Substitutions in a minibinder against Ependymin-related protein 1

The surface that this binder covered on Ependymin-related protein 1, from Haliotis asinina, consisted mostly of beta strands. They presented aromatic and aliphatic side chains among polar ones, and the adjoining loops carried several charges. The binder was a 68-residue protein with three helices. All structures here were predicted, and every judgment about binding was computed from their interfaces rather than measured.

Target sequence: SICCPPKQFNSYQYVTFVNSTTTIRALYYIVYDGDNQRYLITGDRNNKQLVGTTKVIYDYKKRIAYSIDAKARTCSKFPVQGQFEDQENVCVPGGAEILGPLFYGYNQSRLNSQSYAYNTTSLDGSHHNVVTTVSEDDCVPIVICTITTGGPGGNSLYTVGYNDFYPGIKDITVFDIPPYCNA

Starting binder: ESDLAQIAFHVARHIKPDEAEVLKSFIKHIKRSSSSKEDKREALLVLKIMFEGNPKYQKLINKALREL

The two are predicted to dock like this:
Amino acid sequence: SICCPPKQFNSYQYVTFVNSTTTIRALYYIVYDGDNQRYLITGDRNNKQLVGTTKVIYDYKKRIAYSIDAKARTCSKFPVQGQFEDQENVCVPGGAEILGPLFYGYNQSRLNSQSYAYNTTSLDGSHHNVVTTVSEDDCVPIVICTITTGGPGGNSLYTVGYNDFYPGIKDITVFDIPPYCNA
Amino acid sequence: ESDLAQIAFHVARHIKPDEAEVLKSFIKHIKRSSSSKEDKREALLVLKIMFEGNPKYQKLINKALREL
Repeated sequence: SICCPPKQFNSYQYVTFVNSTTTIRALYYIVYDGDNQRYLITGDRNNKQLVGTTKVIYDYKKRIAYSIDAKARTCSKFPVQGQFEDQENVCVPGGAEILGPLFYGYNQSRLNSQSYAYNTTSLDGSHHNVVTTVSEDDCVPIVICTITTGGPGGNSLYTVGYNDFYPGIKDITVFDIPPYCNA
Repeated sequence: ESDLAQIAFHVARHIKPDEAEVLKSFIKHIKRSSSSKEDKREALLVLKIMFEGNPKYQKLINKALREL
């Protein structure tokens, strides 16, 4: 890889998905723990302490995902497939085309960035053209834009903006599985 | 958009076309959630959008919508 972000981080993800029939926008929060091959997503944008009522935990060591509603005290488990390195991986692959340095902001209020372009193909035959923009010095993701063509789902655009990015994980107990998930 | 619908969008991106039991389990989660009936409907509609072109999944989702 040309560069990779920190192995542990948390951030908002602002997502836009567009295909021929619809537009979906979402804002959710990710806590990513690459050291333990796990991450979680929560839709509670006001709960930066991650005590939200709805979250999904993906645990690739156990190969289980947990969909949790803490208020209802309900939990559904389902298998995860694939490799951890293929999920939410924001590393820039070797051989990516360099689109040159740019910056966000103006004057002395700027964030220097670097953009890269590359292509991938999924097993279902879909082709993905990816442009990823990262911070110049430490490969922190800023925005990833994916154009998908040629697959069974048709053509689509998928963008992820990373806001309020923080390296590390303040409280790893956010990954604790509630007892009611064992029923 | 509700938190449940945003989570549904994320989860749907990870459910493969041959994983009907995963979809059923997640639909059960939606139905049992603490969210309002309207939020549950919104989440199921997101699933319907994400699985356009999959008749088997459309049938499961439509059944869930009728049962709200």

Each trial was made on the current lead, meaning the best design up to that point, and was compared with it.

1. E52H replaced the binder's Glu52, a loop residue that only grazed target Thr21. The substitution was predicted to be harmless but no help, and the starting design remained the current lead. His52 made no lasting contact with the target, which suggested that the acidic side chain had contributed little at this edge of the interface.

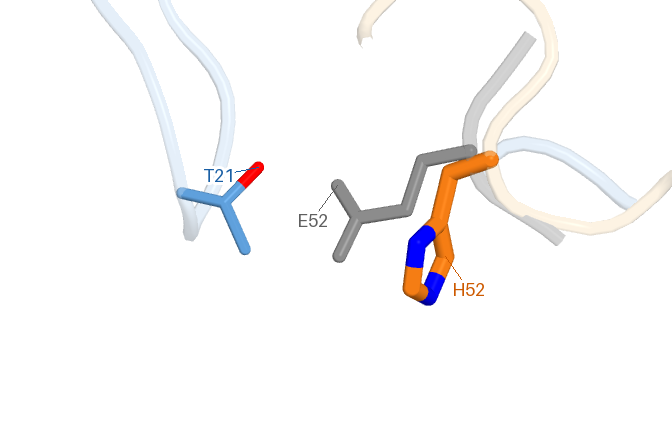
E52H beside target Thr21, with the old side chain in gray, the new one in orange and the target in blue. Throughout, dashed lines are the polar contacts of just the one model drawn; the description keeps to bonds found in a majority of the models.

2. V22M lengthened a side chain on binder helix 2, where valine lay against target Phe78 and Pro79. The calculation slightly disfavored it, and it was dropped. Met22 kept Phe78 but exchanged Pro79 for target Val80, while binder Ile7 left target Ile41 and Thr42 for Val56. The flexible methionine may have shifted how the neighboring helix sat on the strands.

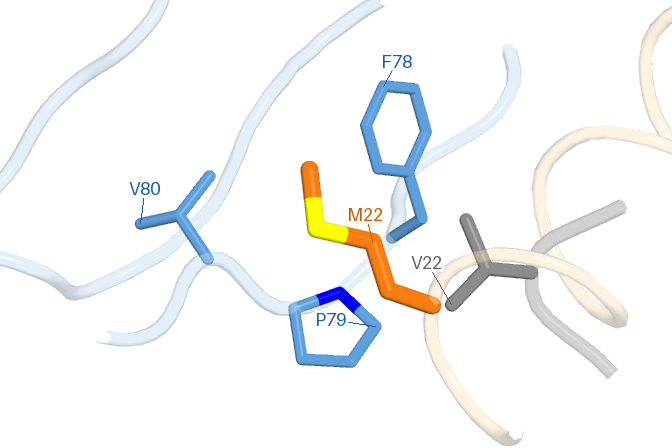
V22M with target Phe78, Pro79 and Val80.

3. E52W put a large aromatic ring in place of the binder glutamate that brushed target Thr21. By the model, this variant was about as likely to bind as the current lead, which stayed in place. Trp52 only skimmed target Asn19, Ser20, Thr21 and Gly153. These small or polar residues probably offered no pocket in which to bury the ring.

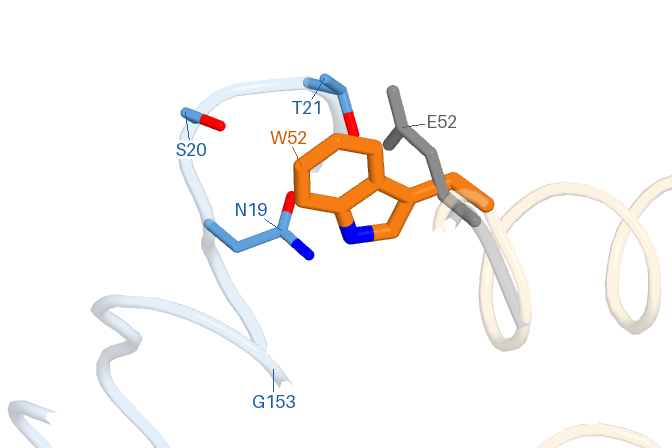
E52W with target Asn19, Ser20, Thr21 and Gly153.

4. S25G removed the side chain of binder Ser25, on helix 2, whose backbone formed a hydrogen bond with target Ser76. Glycine was predicted to be tolerated, without a gain, and was not carried forward. Gly25 made the same bond, as a main-chain interaction allows, and this probably explained the even result.

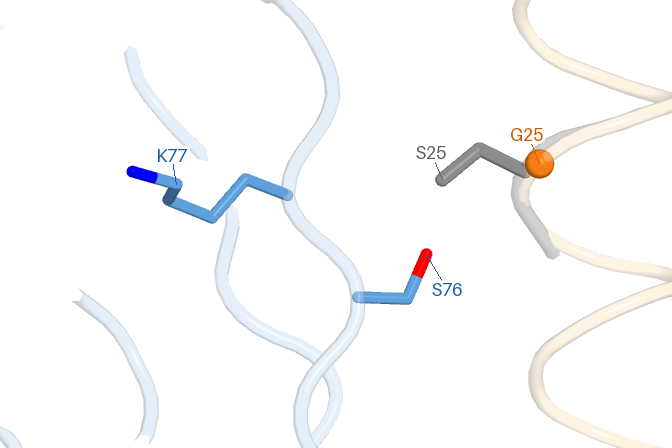
S25G with target Ser76 and Lys77.

5. D3E extended an acidic residue on binder helix 1 that touched target Gly43 and sat near the like charge of Asp44. The calculation had no real preference, so Asp3 stayed. Glu3 rested against both Gly43 and Asp44. Keeping a negative charge beside the same loop presumably changed the local chemistry too little to matter.

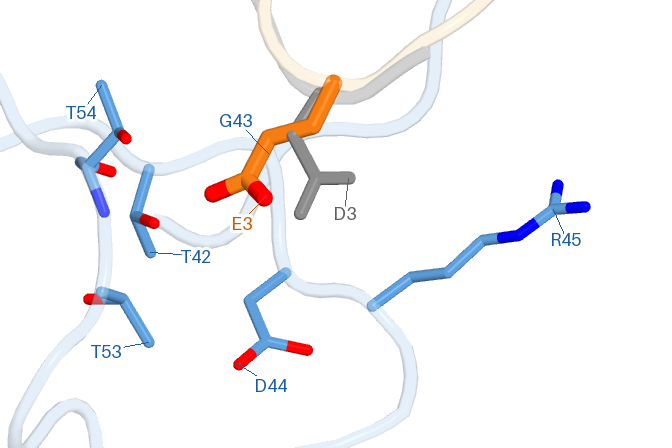
D3E with target Gly43, Asp44, Arg45 and nearby threonines.

6. H29L altered binder helix 2 where histidine touched target Ser67, Ile68 and Ser76, and hydrogen-bonded to both the backbone and side chain of Ser67. This was predicted to be damaging, and the current lead kept His29. Leu29 contacted target Ser67, Cys75 and Ser76, but its side chain could form neither bond. Nonpolar contact appeared to be a poor replacement for polar pairing among these serines.

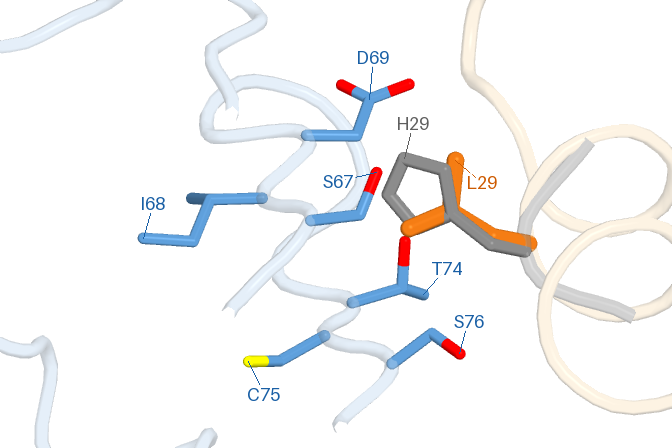
H29L with target residues including Ser67, Ile68, Cys75 and Ser76.

7. F9Y and H10K were made together on binder helix 1. Phe9 had nestled against target Val15, Phe17, Ile24 and Tyr158, while His10 touched target Tyr28, Ile41 and Tyr58 and hydrogen-bonded to the last. The pair left the design less likely to bind, by the model, and was set aside. Tyr9 lost Val15. Lys10 lost Tyr58, although it gained a hydrogen bond to target Gln13 and a salt bridge to Glu88. Either a hydroxyl in a largely nonpolar patch or the loss of the histidine ring could have been responsible, since neither substitution was tried alone.

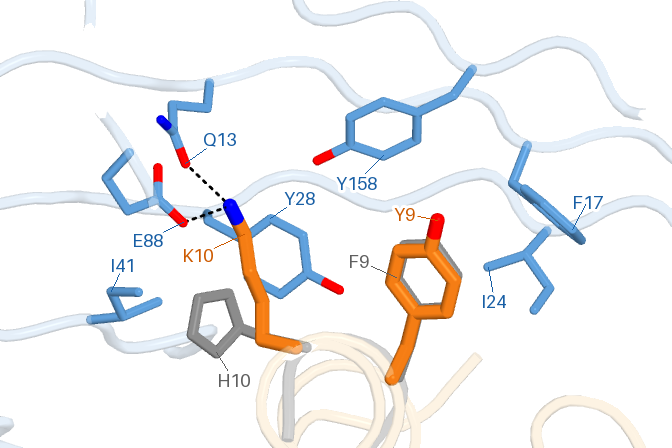
F9Y and H10K with target Gln13, Phe17, Ile24, Tyr28, Ile41, Glu88 and Tyr158.

8. V22Y and S25L enlarged two residues on binder helix 2, the valine next to target Phe78 and Pro79 and the serine whose backbone bonded to target Ser76. Together they were predicted to be harmless, but they did not displace the current lead. Both new side chains leaned on Phe78, and their former contacts with Pro79 and Ser76 were gone. Gains and losses may have roughly canceled.

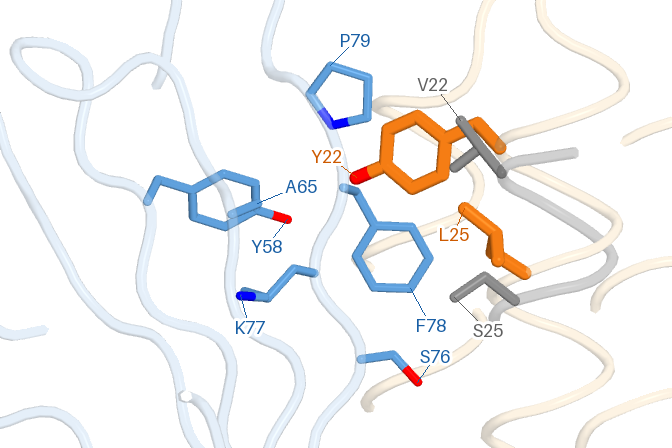
V22Y and S25L with target residues including Ser76, Lys77, Phe78 and Pro79.

9. K16A shortened a binder loop lysine that had no consistent contact with the target. The calculation favored it, and this variant became the current lead. Ala16 had no steady partner either, so local contacts did not explain the result. Elsewhere, binder Ile7 and Val11 gained contact with target Val56, and Val11 with Phe78. Helix 1 may have settled better, but the same contacts had also appeared in variants that did not improve.

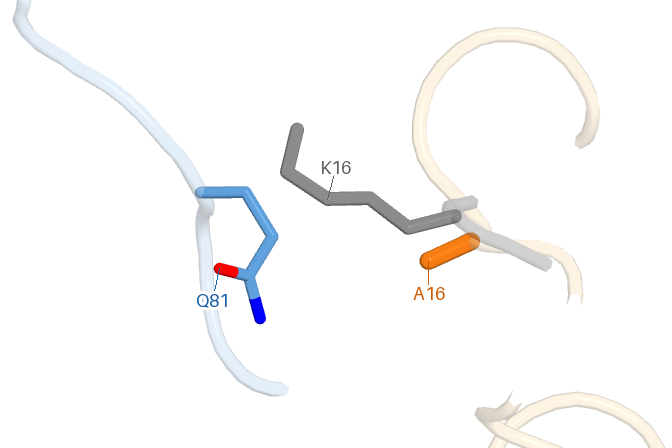
K16A with target Gln81.

10. S34V, made with Ala16 in place, changed a binder loop serine that touched target Lys71 and hydrogen-bonded to Asp69 through both backbone and side chain. Valine was predicted to be harmful and was not kept. It lay against target Lys71 and Ala72 but made neither bond to Asp69. The small hydroxyl side chain likely suited that carboxylate, and a new bond to it from binder Ser33 apparently did not compensate.

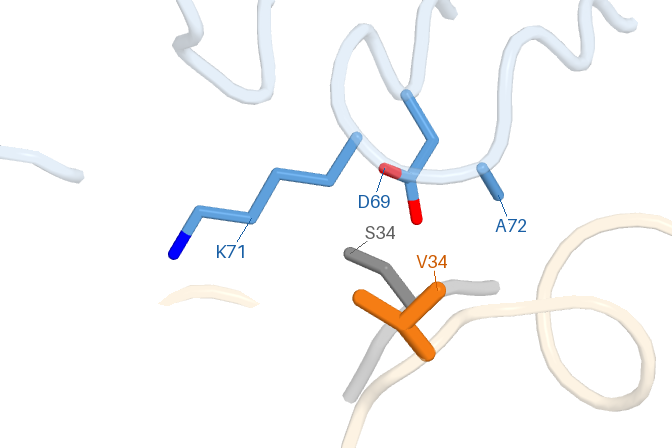
S34V with target Asp69, Lys71 and Ala72.

11. V11M and E52S came as a pair. In the current lead, binder Val11 on helix 1 touched target Val56 and Phe78, and Glu52 hydrogen-bonded to target Thr21. The combination was disfavored by the calculation and discarded. Met11 kept both partners and added target Tyr58, whereas Ser52 merely brushed Gly153. Binder Asp3, Gln6 and Ile7 each lost a contact, so methionine may have nudged helix 1 out of position. The earlier tolerance at position 52 fitted that reading, although the lost Thr21 bond could also have mattered.

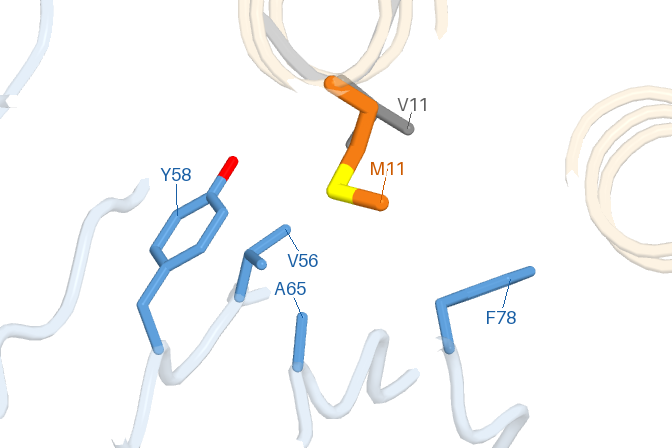
V11M with target Val56, Tyr58, Ala65 and Phe78.

12. E1M and V22A changed the binder's first residue, which had faint contact with target Ile24 and Arg25, and the valine beside target Phe78 and Pro79. By the model, the resulting design was more likely to bind, and both substitutions joined K16A in the current lead. Met1 settled against Ile24, Ala22 retained Phe78, and binder Ser25 gained a hydrogen bond to the backbone of target Lys77. New nonpolar contact at the terminus, an easier fit for helix 2, or both may have helped.

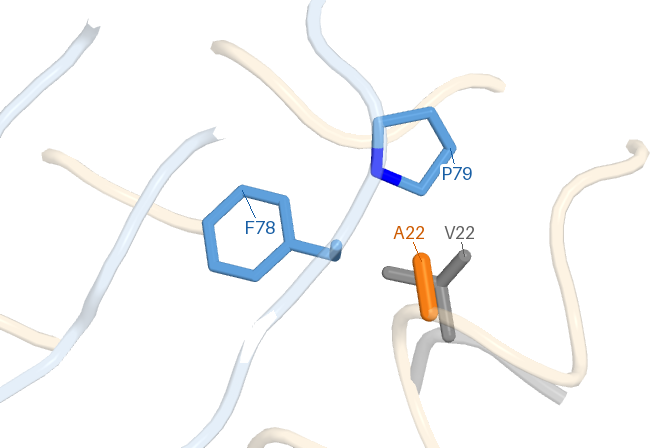
V22A with target Phe78 and Pro79.

13. H14K replaced a histidine on binder helix 1 that hydrogen-bonded to target Tyr39 and Tyr58 and rested against the latter. It was predicted to be slightly advantageous and was added to the current lead. Lys14 kept the Tyr39 bond and still touched Tyr58, while gaining a hydrogen bond to target Gln87 and a salt bridge to Glu88. Its reach and positive charge probably suited that loop, with the lost Tyr58 bond perhaps limiting the benefit.

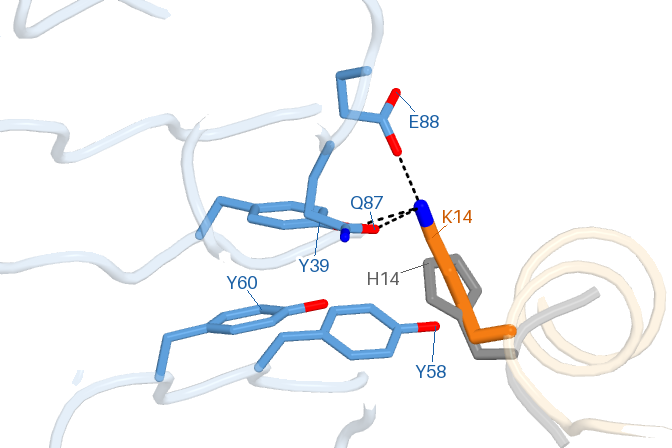
H14K with target Tyr39, Tyr58, Tyr60, Gln87 and Glu88.

14. Q6S shortened binder Gln6, on helix 1, which lay along target Ala26 and Leu27 and hydrogen-bonded to the Leu27 backbone. The calculation neither favored nor disfavored it, and Gln6 remained. Ser6 reproduced all these contacts, so a small polar residue seemed sufficient beside this strand.

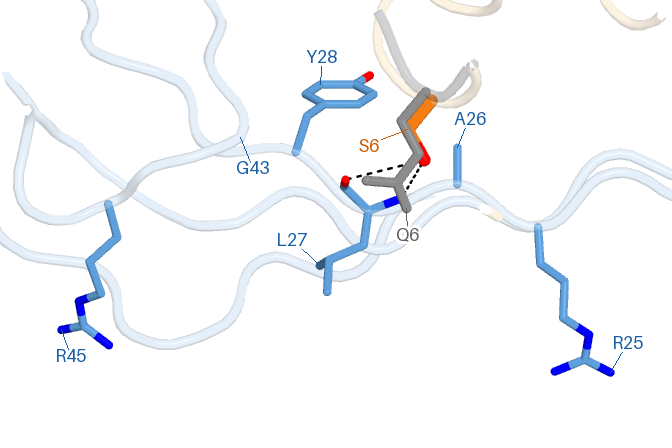
Q6S with target residues including Ala26, Leu27 and Tyr28.

15. Q6M gave the same binder position, next to target Ala26 and Leu27, a nonpolar side chain of similar length to glutamine. This was predicted to be tolerated, leaving the current lead unchanged. Met6 kept those neighbors and the bond to the Leu27 backbone, reached target Tyr28 and Gly43, and added a hydrogen bond from its own backbone to Tyr28. The extra contacts brought no evident benefit, suggesting that side-chain identity mattered little here.

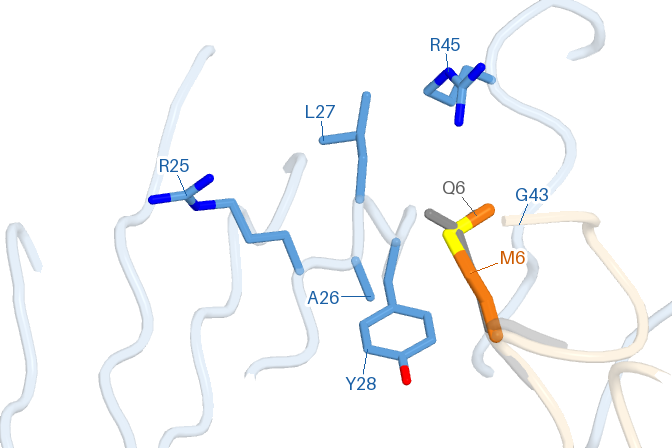
Q6M with target residues including Ala26, Leu27, Tyr28 and Gly43.

The best design overall came from trial 13 and carried E1M, H14K, K16A and V22A. By the model, it was far more likely to bind than the starting design, and its interface was predicted with confidence.

Final binder: MSDLAQIAFHVARKIAPDEAEALKSFIKHIKRSSSSKEDKREALLVLKIMFEGNPKYQKLINKALREL

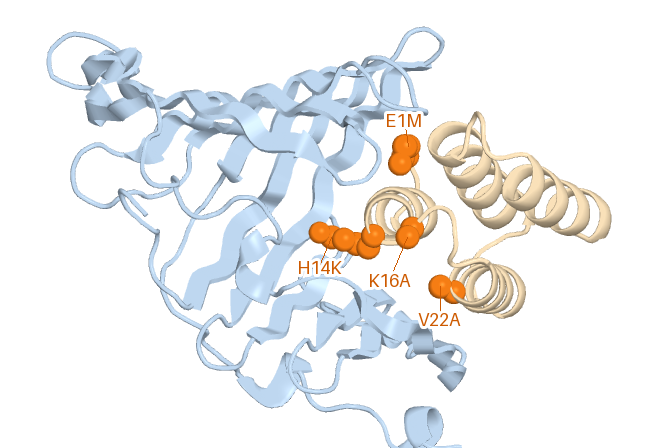
The whole final complex, with the target in pale blue, the binder in pale orange and the side chains that differ from the start as orange spheres.

For this target, the predictions favored a binder whose first helix covered the nonpolar parts of the strands. Binder Ile7 lay on target Ile41 and Val56, Phe9 on the patch around target Phe17, and the compact Val11 on target Val56 and Phe78. They also favored well-matched polar side chains: binder His10 for target Tyr58, His29 for target Ser67, Ser34 for target Asp69 and, by a small margin, a positive Lys14 for target Glu88. Alanine was preferred to lysine at binder position 16, and Met1 and Ala22 were favored as a pair.

Binder positions 3, 6, 25 and 52 accepted the single substitutions tried, with no predicted gain. The calculations argued against nonpolar replacements at 29 and 34, against the pairs F9Y with H10K and V11M with E52S, and mildly against methionine at 22. Overall, they favored preserving the hydrogen bonds to target Ser67 and Asp69, and did not reliably reward a larger side chain just because it touched more of the target.